# A nanobody against a plasmid stabilization system protein

Target sequence: MARIAWTKSAAKQLLKIDTRYRKPITQKVSELTSFPDVNLDLKKLFGNGGDYRLRVGDYRIIFNLIDGEPVVIEITRIARRTSKTW

Starting nanobody: QVQLQESGGGLVQPGGSLRLSCAASGTGSRIKFMGWYRQAPGKERELVASILGKSSINYAESVEGRFTISRDNVKNTLYLQMNSLKPEDTAMYYCRDFISSSWGQGTQVTVSS

Co-folded model of the target and the binder:
Amino acid sequence: MARIAWTKSAAKQLLKIDTRYRKPITQKVSELTSFPDVNLDLKKLFGNGGDYRLRVGDYRIIFNLIDGEPVVIEITRIARRTSKTW
Amino acid sequence: QVQLQESGGGLVQPGGSLRLSCAASGTGSRIKFMGWYRQAPGKERELVASILGKSSINYAESVEGRFTISRDNVKNTLYLQMNSLKPEDTAMYYCRDFISSSWGQGTQVTVSS
């Protein structure tokens, strides 16, 4: 089992999201507590940061892992994929 | 703590196949957040394939369609099936446990005629 933590920045981003889309995000993030036995749309991001991405609809939830007992999953950013990627 | 041992590397001709194995020992269920990396001479280690949780599998663009990652939860072993091998796949291959950040010692893959 893992514990979920939200940075101030990620929590602010969540509150700016329309409530219709906010609930699916919080529900999927809560499923990360079953770590490592999760069935979620995850990707390990490249680079030296060690971050991961959870996809929920058009939203990307960025998190890192902090090893420990329990493991802590720290949500650091929420981004929306838009058709305006120029 | 997690200990990782790779095997299955070797010398193979272009177009050939190899299957790498990574035996994991230690606390169970760690096989669910692992990946394969490779390091060619003079280059940084790069992520080749990853498996996260039950079914999230991702590949580097350079190997997609040719390499397949899989695992056996009973044997606690991660696999990398490498088909249609090219000289640019020549590298030391490592498995990594993402939770503990542990690495194996590596297995050499050499693709040359």

The site comprised a target loop from F35 to D41 and neighbouring strand residues, including L42, K43, K44 and Y52. The nanobody's CDR1 lay against the loop, CDR2 followed the chain from V38 to K44, and CDR3 reached F35 and K44.

All structures and effects here came from prediction, and real binding may differ. Numbering is sequential along each chain rather than by an antibody scheme, and mutations always refer to the binder.

## CDR3 beside target K44

Round 1 tried F98D/I99L, where binder F98 had rested against target K44 and I99 against target F35. The pair was predicted to be helpful and became the current lead. D98 formed a salt bridge with K44 and a hydrogen bond to target Y52, while L99 touched target P36 as well as F35. Binder Y37 also gained a hydrogen bond to K44. An acid plausibly suited the lysine better than a ring did, though neither mutation was tested alone.

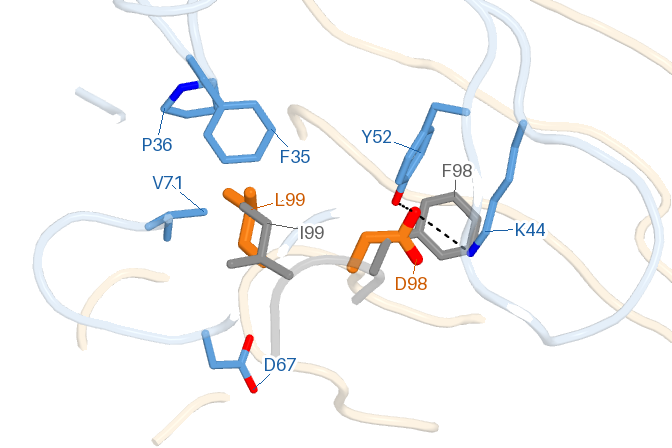
F98D/I99L near target F35, P36, K44 and Y52, with old side chains gray, new ones orange and target residues blue. The close-ups each come from a single predicted structure, whose polar contacts are dashed; the description keeps to bonds found in a majority of the models.

## CDR2 and its flanking loops

Round 2 introduced G53F/D98M. Binder G53 had only grazed target P36 and V38, while D98 bonded to target K44 and Y52. Predicted binding was far weaker, with no reliable pose. The ring may have lacked room, and methionine could not supply the salt bridge.

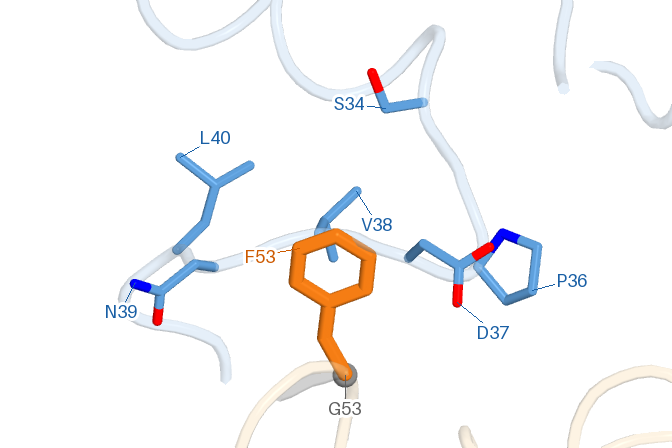
G53F overlaid on the lead's pose, near target P36 and V38.

In round 3, R30I/L52F/G53I replaced an arginine paired with target D37, a leucine nestled against target L42, K43, K44 and Y52, and the same glycine. This was expected to reduce affinity sharply. The complex could not be modelled with confidence, perhaps because two adjacent, bulkier residues crowded CDR2.

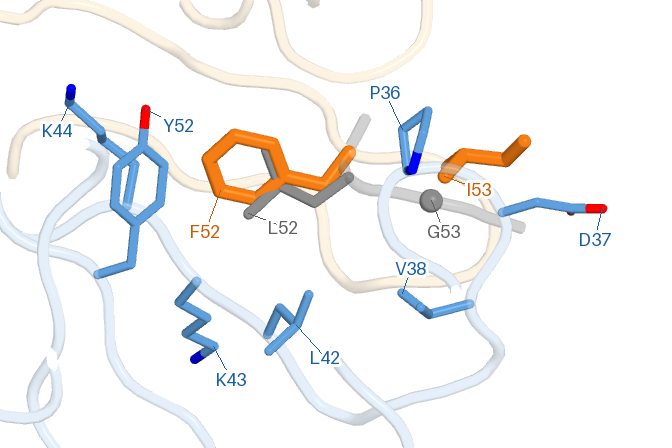
L52F/G53I near target P36, V38, L42 and Y52.

Round 4 tested F33W/L99F. Binder F33 sat among target F35, P36, V38, L42 and Y52, and L99 touched F35 and P36. Predicted binding was weaker. W33 additionally reached target F63 and L65 and hydrogen-bonded to the P36 backbone, whereas F99 lost P36. That loss may have outweighed the tryptophan's gains.

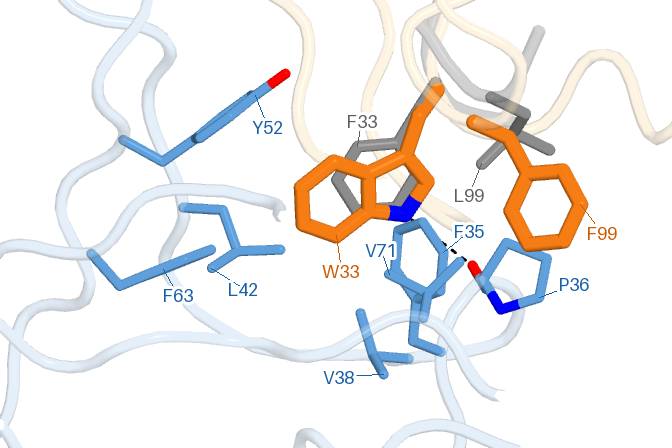
F33W/L99F near target F35, P36, V38 and F63.

S55G/L99F, in round 5, changed a serine hydrogen-bonded to target N39 and the leucine against target F35 and P36. It was predicted to be very harmful, and the placement became uncertain. Since a design with F99 had still docked in round 4, losing the serine was a plausible contributor.

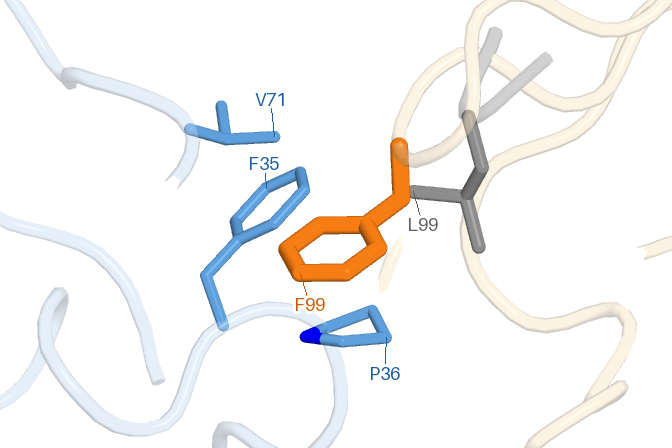
L99F near target F35 and P36.

Round 6 made G53E/S56L, at the glycine skimming target P36 and V38 and a serine hydrogen-bonded to the backbone of target L40 and L42. Expected affinity fell steeply, and no dependable pose emerged. Leucine had no hydroxyl for those bonds, and glutamate may have been too large or too near target D37.

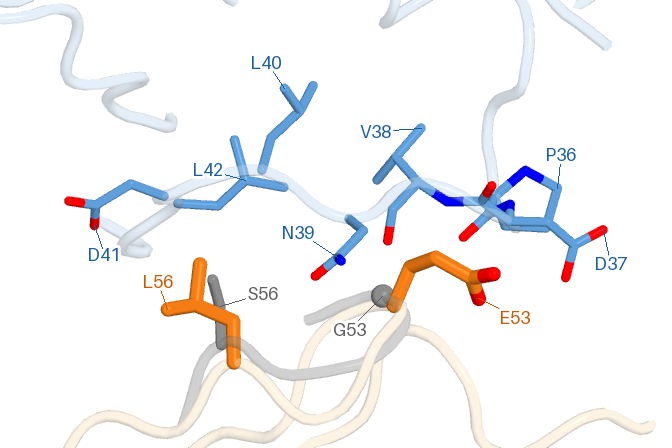
G53E/S56L overlaid on the lead's pose, near target D37, V38, L40 and L42.

## The target's acidic residues and central strand

Round 7 tried K54H/S101K. Binder K54 touched target V38 and N39, with a backbone-to-backbone hydrogen bond to V38, and S101 had no lasting partner. The pair was predicted to be harmless but no improvement, so the lead stayed. H54 kept the backbone bond and N39 contact but lost its packing with V38, while K101 formed a salt bridge with target D67. Such a peripheral bridge may have been worth little, or offset by the lost packing.

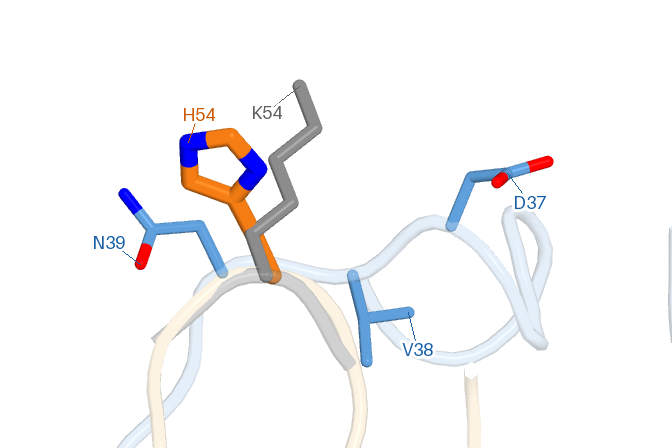
K54H near target D37, V38 and N39.

In round 8, L52N/R96Y/D98N altered the leucine against target L42 to K44 and Y52, an arginine close to the like charge of target K44, and the aspartate paired with that lysine. Predicted binding was much weaker, without a trustworthy pose. Any relief of repulsion was probably outweighed by losing hydrophobic packing and the salt bridge.

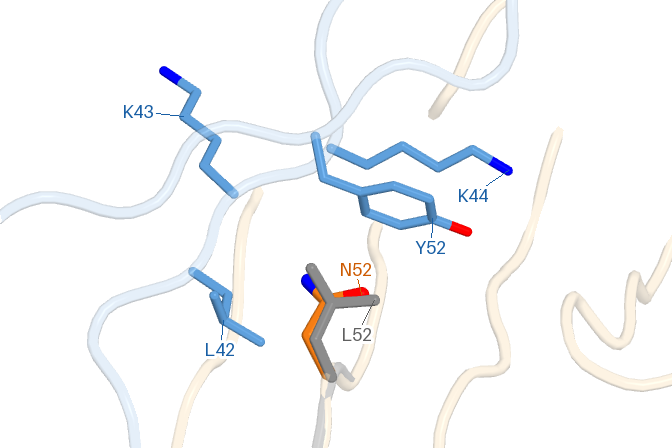
L52N overlaid on the lead's pose, near target L42, K43, K44 and Y52.

Round 9 paired R30Y/L99I, replacing the arginine bridged to target D37 and the leucine on target F35 and P36. Expected affinity was essentially unchanged, and the lead was retained. Y30 found no stable partner, while I99 kept both contacts. The R30 salt bridge therefore seemed dispensable.

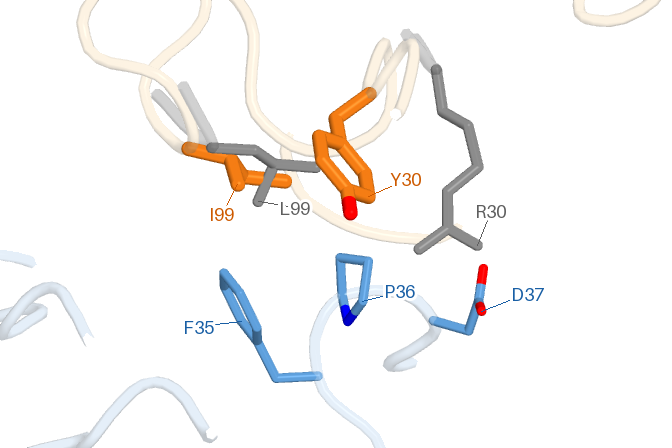
R30Y/L99I near target F35, P36 and D37.

## CDR2 along target V38 to K44

Round 10 tested L52Y/S55L/L99M. The old residues had met the target's central strand, N39, and F35 and P36, respectively. The combination was predicted to be strongly harmful and left the pose unresolved. Tyrosine may have overfilled the leucine's space, and L55 could not replace the serine's hydrogen bond.

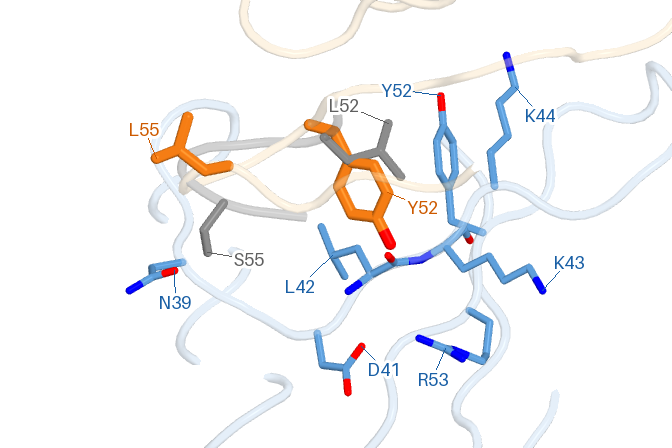
L52Y/S55L overlaid on the lead's pose, near target N39, L42, K43 and Y52.

G53V/K54W/N58P followed in round 11. Binder G53 and K54 lay along the target loop around V38, while N58 hydrogen-bonded to the target L42 backbone and touched K43. A large drop in affinity was expected, and no convincing complex formed in the model. Proline lacked hydrogen-bond donors, and the other mutations added bulk that may have distorted CDR2.

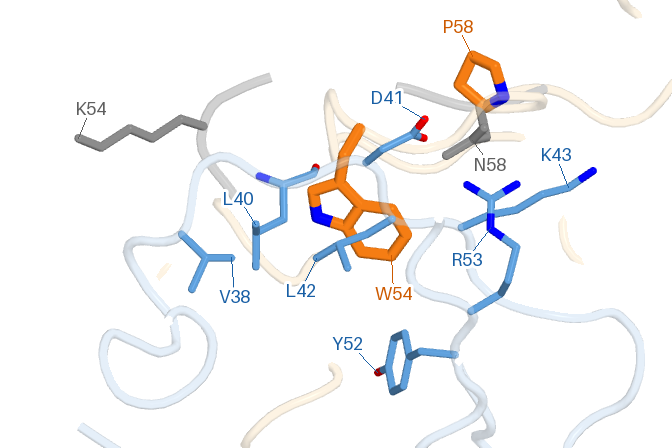
K54W/N58P overlaid on the lead's pose, near target V38, L42 and K43.

Round 12 made K32R/K54I. Binder K32 touched target P36 and paired with D37, and K54 lay against target V38 and N39. This was expected to enhance affinity, and it became the current lead. R32 kept the lysine's contacts, while I54 preserved the V38 backbone bond and extended its packing to D37. Binder S56 lost its bond to target L40. The branched isoleucine may have fitted the loop more snugly, although its effect could not be separated from the arginine's.

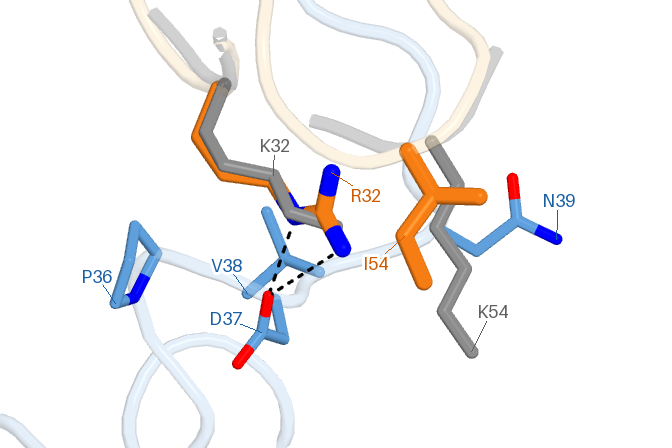
K32R/K54I near target P36, D37, V38 and N39.

## Polar contacts of CDR2 and CDR3

Round 13 tried S56P/D98T/S101R. Binder S56 bonded to the target L42 backbone, D98 engaged target K44 and Y52, and S101 was free. Predicted binding was far weaker, with no credible placement. Removing polar anchors from two loops at once was the likely cause.

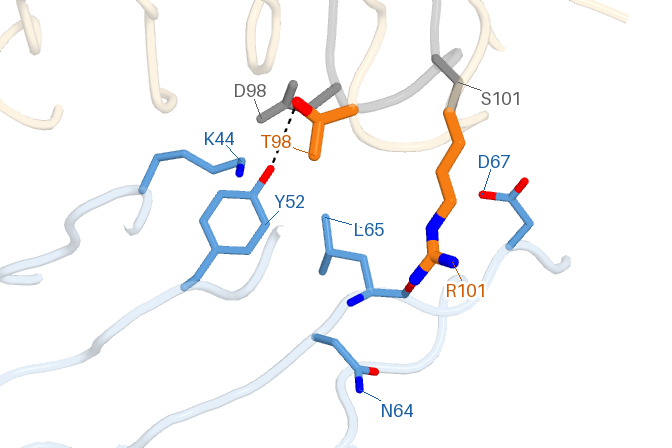
D98T/S101R near target K44, Y52 and D67.

In round 14, S55K/R96T replaced the serine bonded to target N39 and the arginine near target K44. The pair was predicted to be very harmful. K55 merely brushed N39, T96 made no consistent contact, and binder L99 slipped off target P36. Removing the like charge did not compensate, possibly because the N39 bond mattered more or R96 helped shape CDR3.

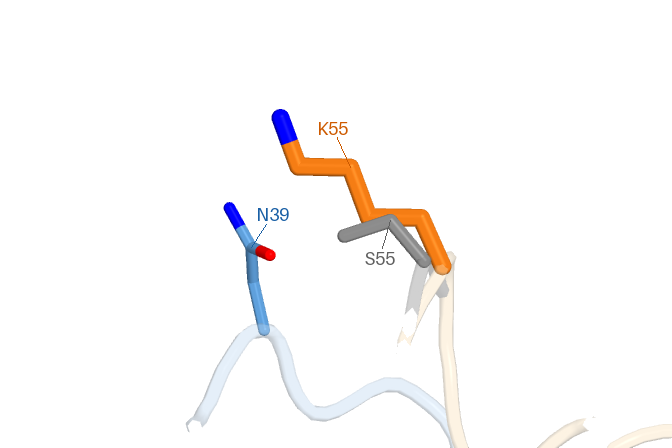
S55K beside target N39.

## CDR1 and the hydrophobic patch

Round 15 combined F33W/S56G, changing the ring among target F35, P36, V38, L42 and Y52 and the serine bonded to L42. It was expected to reduce affinity. W33 again reached target F63, L65 and the P36 backbone, but G56 lost touch with the target, which may have cost more than the larger ring added.

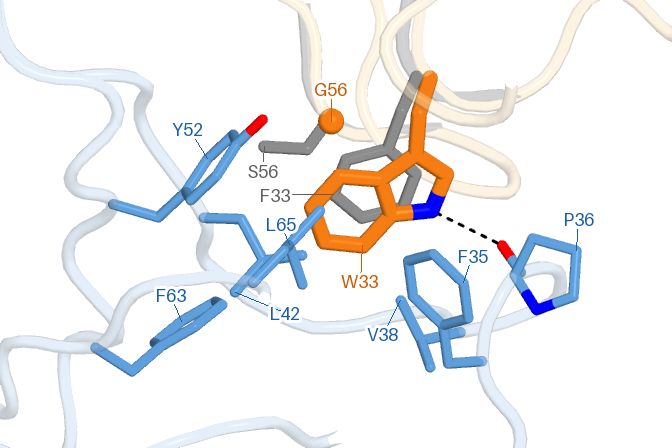
F33W/S56G near target P36, L42, F63 and L65.

Round 16 tested I31L/R32M/F33W. Binder I31 had no regular contact, R32 touched target P36 and paired with D37, and F33 occupied the hydrophobic patch. Predicted binding was stronger, making this the current lead. L31 stayed uninvolved, and M32 kept P36 but gave up the salt bridge. W33 added the same contacts with target F63, L65 and the P36 backbone as before. Tryptophan may have paid off because binder S56 and L99 were intact this time, though the neighbouring mutations could also have contributed.

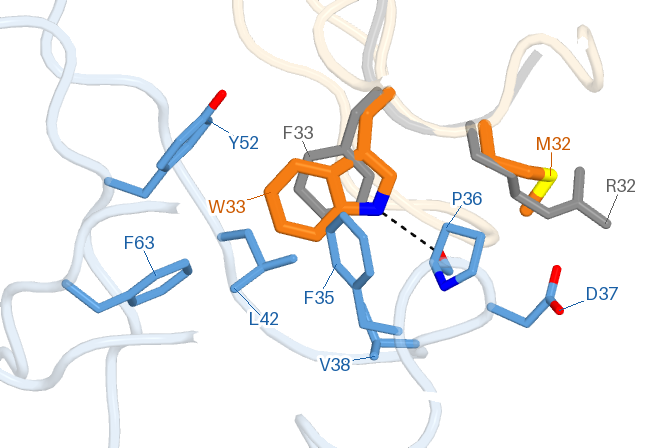
R32M/F33W near target F35, P36, D37 and F63.

## The interface as a whole

The round 16 design was the best overall, carrying I31L/R32M/F33W/K54I/F98D/I99L. Its interface was modelled with confidence, and its predicted binding was far stronger than the starting nanobody's.

Final nanobody: QVQLQESGGGLVQPGGSLRLSCAASGTGSRLMWMGWYRQAPGKERELVASILGISSINYAESVEGRFTISRDNVKNTLYLQMNSLKPEDTAMYYCRDDLSSSWGQGTQVTVSS

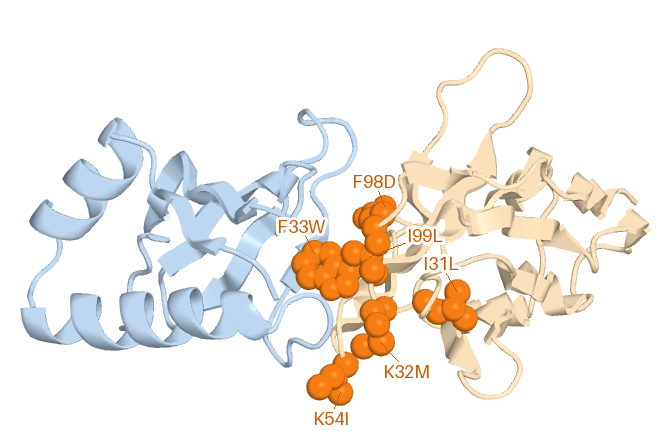
The final complex, with the target pale blue, the binder pale orange and side chains that differ from the start as orange spheres.

The predictions favored an aromatic residue at binder position 33 for the patch around target F35, P36 and L42, with tryptophan succeeding only alongside L31, M32 and intact contacts elsewhere. They favored leucine at 52 against the strand, isoleucine at 54 along the loop, leucine or isoleucine at 99, and aspartate at 98 facing target K44 and Y52. Small polar residues suited the rest of CDR2, with binder S55 bonding to target N39, and S56 and N58 to the target L42 backbone.

Salt bridges to target D37 appeared individually optional, and one to D67 brought no evident gain. Every variant that enlarged binder G53, replaced L52, S55, S56, N58, R96 or D98, or put phenylalanine at 99 was predicted to bind more weakly. Those changes looked best avoided, with the caution that each was tested only alongside other mutations.